Designing a nanobody against a streptococcal YhcH/YjgK/YiaL family protein

This site on a Streptococcus YhcH/YjgK/YiaL family protein posed a mixed chemical problem: a nanobody had to cover a largely nonpolar helix while pairing with a strand that carried both basic and aromatic side chains. Every structure and binding effect described here was computed rather than measured.

Target sequence: KQFILFLINQVENNQFEHHKNYADLHLLIEGHEYSSYGSRIKDEAVAFDEATDIGFVHCHEHYPLLLGYHNFAIFFPGEPHQPNGYASMEEKVRKYLFKILID

Starting nanobody: QVQLVESGGGLVQAGGSLRLSCAASGFTSSRLVVHWYRQAPGKEREWVAAIIVDSGSTHYADSVKGRFTISRDNAKNTVYLQMNSLKPEDTAVYYCNVIELPSDYEQESYWGQGTQVTVSS

This is the structural model for those sequences.
Amino acid sequence: KQFILFLINQVENNQFEHHKNYADLHLLIEGHEYSSYGSRIKDEAVAFDEATDIGFVHCHEHYPLLLGYHNFAIFFPGEPHQPNGYASMEEKVRKYLFKILID
Amino acid sequence: QVQLVESGGGLVQAGGSLRLSCAASGFTSSRLVVHWYRQAPGKEREWVAAIIVDSGSTHYADSVKGRFTISRDNAKNTVYLQMNSLKPEDTAVYYCNVIELPSDYEQESYWGQGTQVTVSS
């Protein structure tokens, strides 16, 4: 699938990803990163892709959440978010990403 | 052990060119996305360009399109950023960032220490 391409879209132009069917669980194992919650969707940035359950939007506001040290965040369907944000000059960030089907 | 080493920075006059290198070793997967970022003093780190290593697909920030080219050496795990028609506003520390996807549920991200680019008017 095009999962890797969606990583690029997140870092370009402050785009926030969202899902229709799956929640994202981001579990930080090593290092830190900012994962921002986006609110007040402005417009569609990248058309939603049903095969990967991902689309991108621009948001008017965002709220950064610093993750690390056994922290996790869950973003439910319809919740725009932007993970992978730079937090510090660490050589490595390691995390697990789990997709959780929401009935 | 994963290692990332940026090189190729320096001082250049406006209109000149530089080629940056990101030498990457120790990765266990070919599923890599390599980004270049830059950060000028007092500013936030800004995305510049990306290459998807397997496909060779390239992507650029609007501010550098047509002037910068990201590429990969197929014989080595080295990614290049060719910077042409340099402007004083390109002055920054340039960082290589590698995202490795060892599996469908695991993501690892690595940053280099940066290489300084200074463009004089």

Numbering is sequential along each chain, not by an antibody scheme, and all changes were to the nanobody. Its CDR3 initially paired with the target strand from Val93 to Leu97, while side chains from all three CDRs and the framework met the target helix from Phe3 to Glu12.

The first variant combined I99R, Y105R and S109R in CDR3. Ile99 had packed against target Leu7, and Tyr105 and Ser109 had made backbone hydrogen bonds to target Leu97 and Val93. In silico, affinity fell sharply, and no reliable binding geometry emerged. Added positive charge may have suited neither the nonpolar helix nor the basic strand.

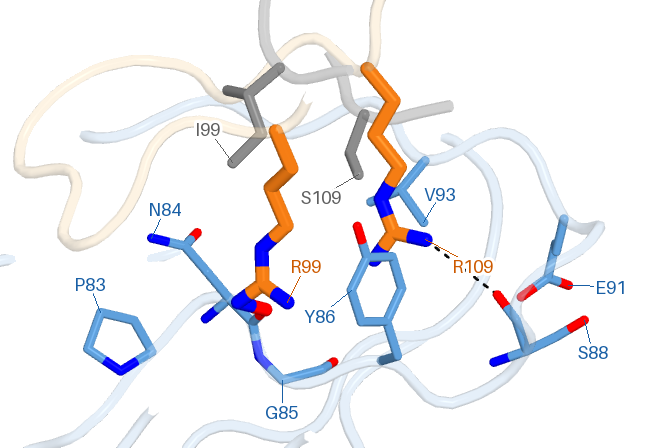
S109R and I99R near target Asn84, Tyr86 and Val93, with old side chains gray, new ones orange and target residues blue. Only one of the repeated predictions is pictured each time, with dashes for its possible hydrogen bonds; the discussion ignores those that don't recur across predictions.

I99M, Q107W and S109K again altered the contacts with target Leu7 and Val93, and replaced a glutamine hydrogen-bonded to target Asn84 and the backbone of target Lys95. Modelled binding moved far downward, with no dependable placement. The larger side chains may have crowded the interface.

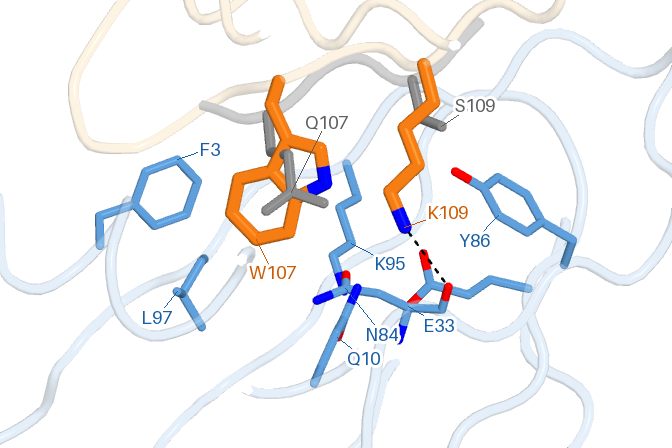
Q107W and S109K with target Phe3, Asn84, Tyr86 and Lys95.

A50F, H59L and L101V faced the target helix, where Ala50 had grazed Ile8, His59 had rested against it, and Leu101 had touched Phe3 and Ile4. The prediction was a step backward. The complex was too uncertain to reveal which change mattered.

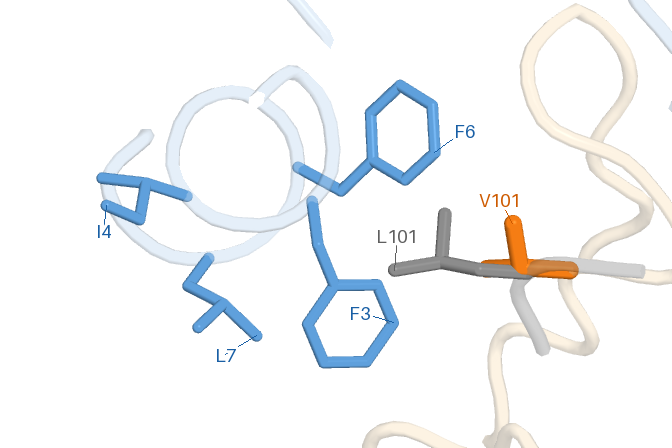
L101V beside target Phe3, Ile4 and Leu7.

Y105S removed the ring from a residue bonded through its backbone to target Leu97. This variant was expected to bind about as well as the starting design, which was retained. Serine kept the hydrogen bond, suggesting that the ring contributed little.

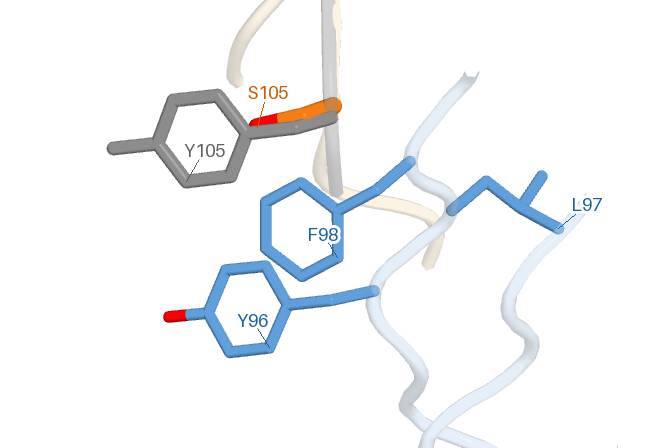
Y105S beside target Tyr96, Leu97 and Phe98.

I99V shortened the side chain lying against target Leu7. Computed affinity was essentially unaltered, and the change was not kept. Valine scarcely reached that leucine, and framework Trp111 lost its backbone bond to target Glu91, so neither contact seemed critical.

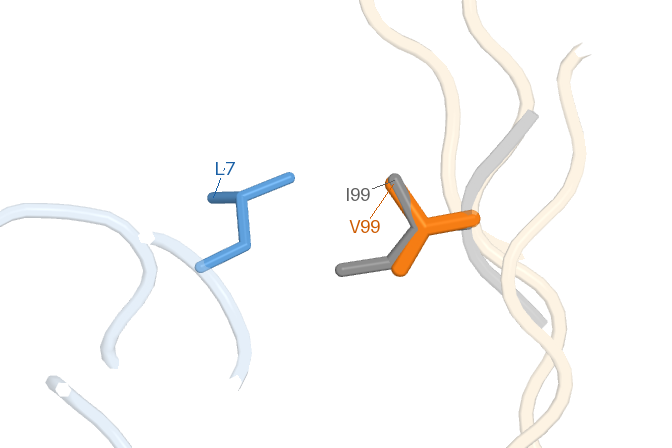
I99V beside target Leu7.

V33I, H59I and S109K replaced CDR1's Val33, which touched target Ile4 and Ile8, along with His59 at Ile8 and Ser109 at the target's Val93. Per the model, binding declined. Lys109 gained a salt bridge to target Glu33 and hydrogen bonds to target Asn84, but sat near the like charge of target Lys95. Gln107 lost its own bond to that asparagine, and Ile33 missed target Ile8. These costs may have outweighed the gains.

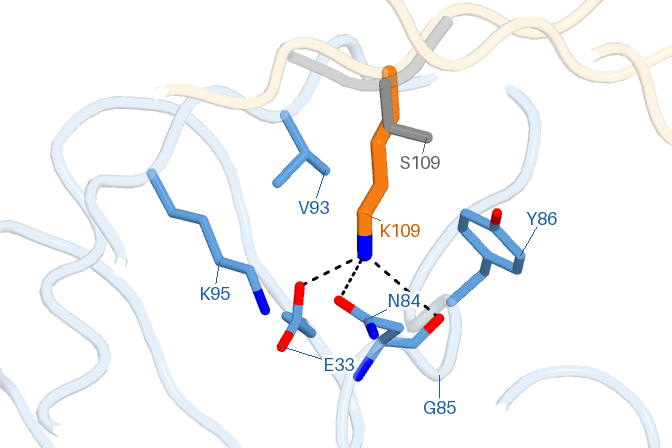
S109K among target Glu33, Asn84, Tyr86 and Lys95.

Y110G removed a CDR3 ring that lay against target Lys92. In the calculation this looked like a long step backward, leaving no trustworthy complex. The lost packing and glycine's flexibility could both have unsettled the paired strand.

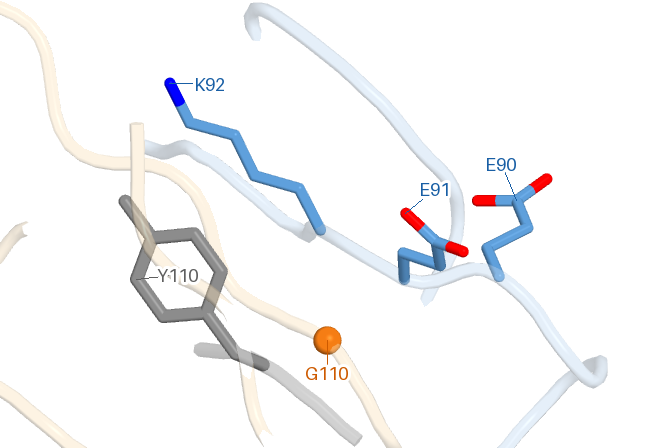
Y110G, overlaid on the earlier design's pose, near target Glu90, Glu91 and Lys92.

E106Q, Q107R and E108T replaced the glutamine bonded to target Asn84 and its flanking glutamates. Glu106 had formed a salt bridge with target Arg94, and Glu108 with target Lys92 and Arg94. The variant was predicted to bind less tightly than the best design so far. Its placement was uncertain, perhaps partly because arginine brought positive charge near target Lys95.

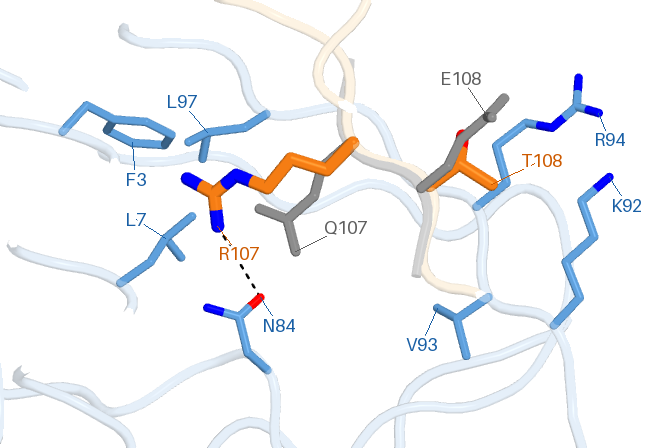
Q107R and E108T with target Asn84, Lys92 and Arg94.

L101F enlarged the side chain touching target Phe3 and Ile4. In silico, affinity barely changed, and leucine stayed. The ring found no lasting contact and some neighboring helix packing disappeared, possibly offset by framework Arg45 and Trp111 reaching target Met89.

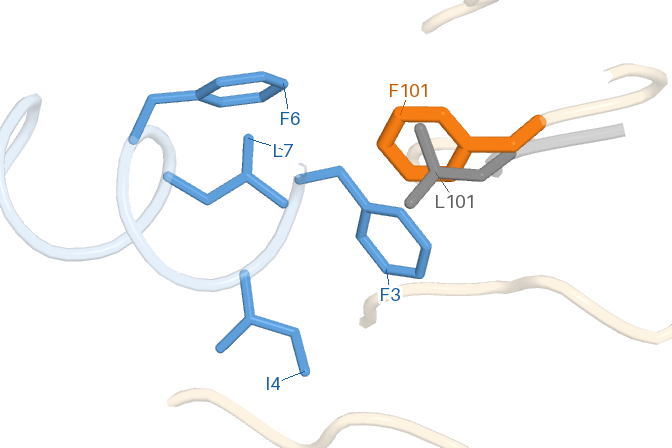
L101F beside target Phe3, Ile4 and Leu7.

Y105F, Q107R and E108D altered residues that had engaged target Leu97, Asn84 and the Lys92–Arg94 pair, respectively. Modelled binding moved downward, without a credible geometry. Arg107 was again a suspect, although the shorter aspartate might also have contributed.

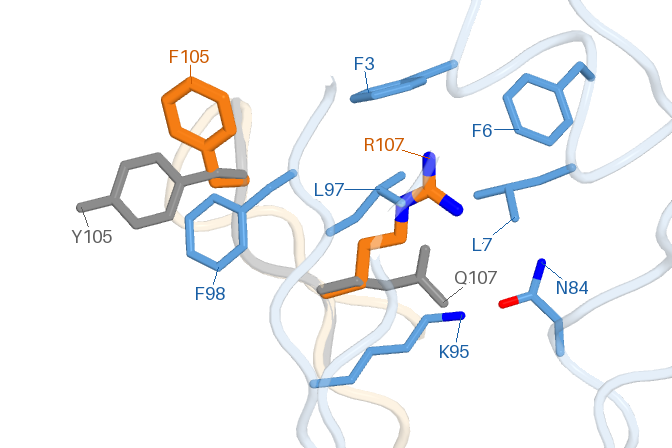
Q107R and Y105F with target Asn84, Lys95, Leu97 and Phe98.

V33T, Y105S and E106M changed the valine at target Ile4 and Ile8, the tyrosine at target Leu97, and the glutamate touching target Arg94 and Tyr96. The prediction was an improvement, and this became the best design so far. Thr33 kept both helix contacts, Ser105 additionally touched target Phe98, and Met106 packed against target Arg94 and Tyr96. Nonpolar packing may have served better than the salt bridge. Y105S alone had been neutral, but the gain could not be assigned to any one change.

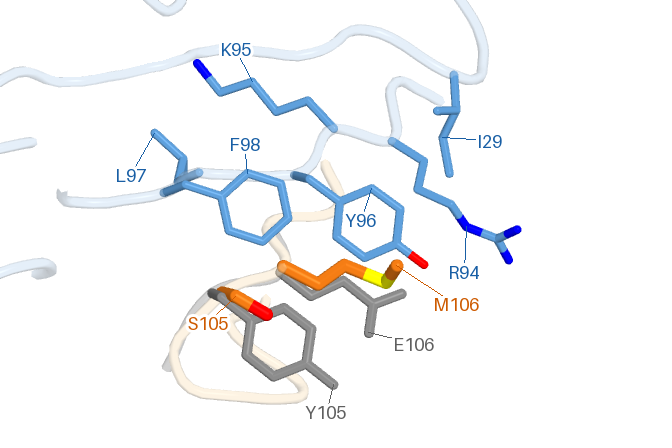
Y105S and E106M with target Arg94, Tyr96, Leu97 and Phe98.

On that background came S55D, at a CDR2 position without stable target contact, I99V at target Leu7, and E108I at the salt bridges to target Lys92 and Arg94. The variant was expected to bind more tightly, and all three changes were carried forward. Ile108 packed against both basic residues, plausibly along their hydrocarbon stems, while Asp55 remained out of contact. The nanobody shifted: Thr33 and Ile52 left the helix, Val99 brushed target Tyr86, and framework Tyr37 and Arg45 made new contacts with that tyrosine. The benefit may have come from this repositioning as a whole.

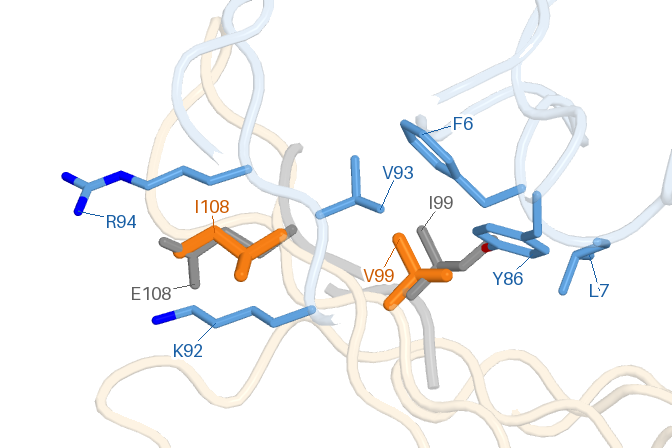
E108I and I99V with target Leu7, Tyr86, Lys92 and Arg94.

R31L, Q107W and S109F replaced a noncontacting CDR1 arginine, the glutamine bonded to target Asn84, and the serine beside target Tyr86 and Val93. Computed affinity dropped. Both rings reached target Phe3 and their backbone bonds survived, but the nanobody moved and Trp107 made no bond to target Asn84. The extra packing apparently did not compensate.

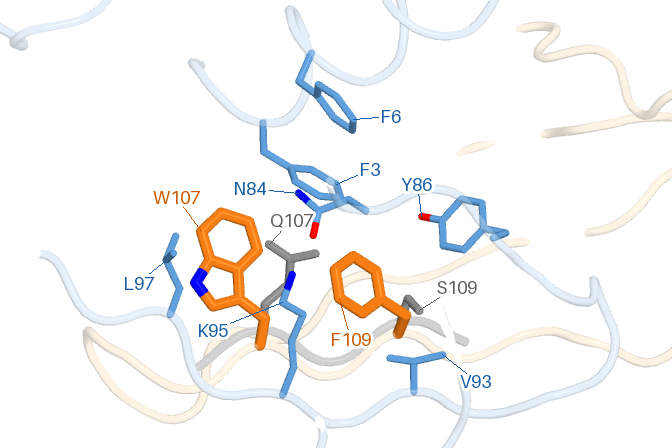
Q107W and S109F with target Phe3, Asn84, Tyr86 and Lys95.

I52D changed a CDR2 residue that no longer held any target contact. Per the model, binding moved upward, making this the best design so far. Asp52 hydrogen-bonded to the backbone of target Lys1, and Thr33, His35 and Trp47 gained helix contacts, although Met106 left target Arg94. A carboxylate probably suited the helix's amino end, where backbone NH groups lack partners.

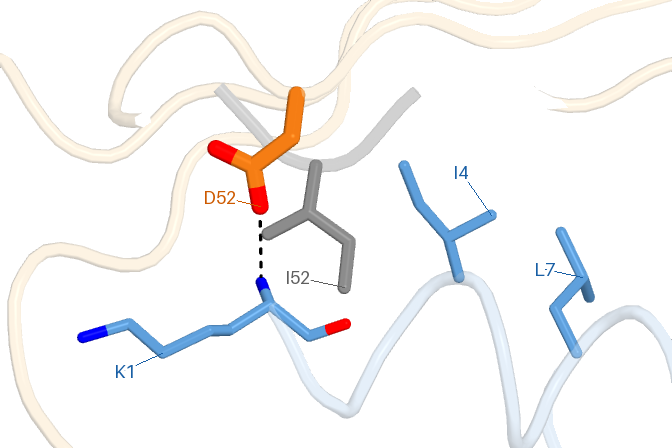
I52D near target Lys1, Ile4 and Leu7.

D52S, D104R and I108M replaced that aspartate, another that skimmed target Leu97, and the isoleucine on target Lys92 and Arg94. The computed result was a large step backward. Met108 kept the packing, but Arg104 found no partner and Ser52 only brushed target Ile4. Losing the bond to target Lys1 probably contributed, as might the weakened framework contacts with target Tyr86 and Met89.

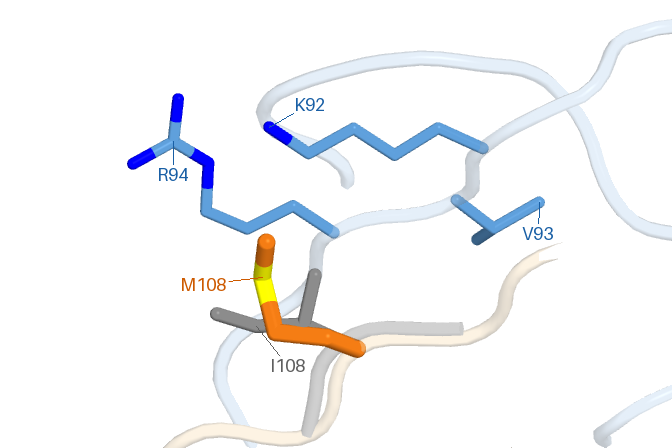
I108M beside target Lys92, Val93 and Arg94.

I51F, V99T and Q107R changed an isoleucine grazing target Ile4 and two residues now packed on target Phe3, with Gln107 still bonded to target Asn84. The variant was predicted to bind far less tightly than the best design so far, and no convincing complex formed. Polar or charged groups beside the phenylalanine were one possible cause.

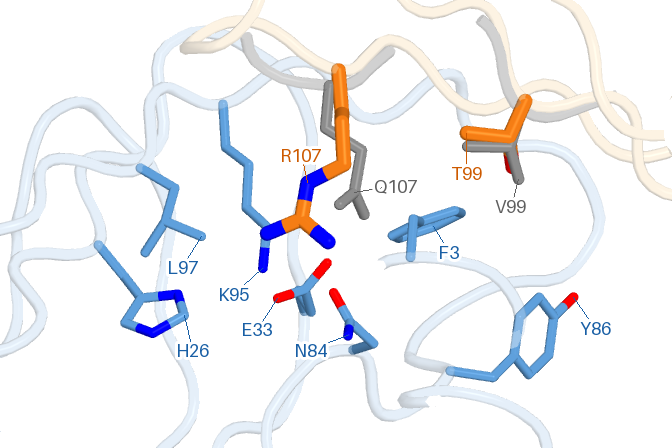
Q107R and V99T with target Phe3, Asn84, Tyr86 and Lys95.

The best design overall carried V33T, I52D, S55D, I99V, Y105S, E106M and E108I. It had a confidently modelled interface and was predicted to bind far better than the starting nanobody.

Final nanobody: QVQLVESGGGLVQAGGSLRLSCAASGFTSSRLTVHWYRQAPGKEREWVAAIDVDDGSTHYADSVKGRFTISRDNAKNTVYLQMNSLKPEDTAVYYCNVVELPSDSMQISYWGQGTQVTVSS

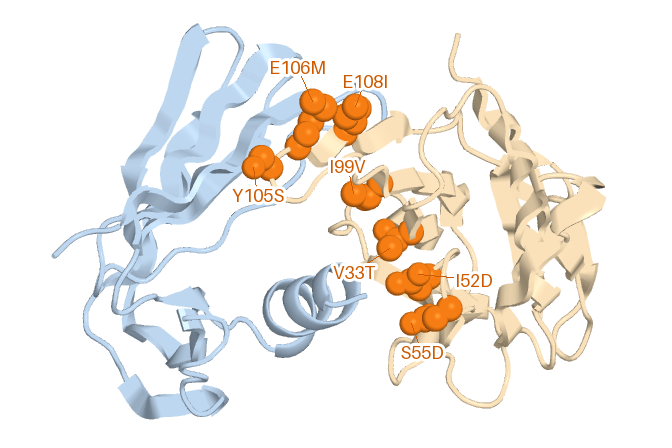
The final complex, with the target pale blue, the nanobody pale orange and the changed side chains as orange spheres.

The predictions favored a CDR3 whose backbone paired with target Val93, Lys95 and Leu97 through positions 109, 107 and 105. Serine sufficed at 105, while Met106 and Ile108 offered nonpolar packing on target Tyr96, Lys92 and Arg94 without salt bridges. Tyr110 was worth preserving against target Lys92, as was Asp52 at the start of the target helix. Val99 and Leu101 covered target Phe3, Trp47 and His59 lay farther along the helix, and framework Arg45 and Trp111 held target Tyr86 and Met89. The predictions disfavored glycine at 110, added positive charge in CDR3, and larger replacements for Gln107 or Ser109, although the last two lessons came only from combined changes.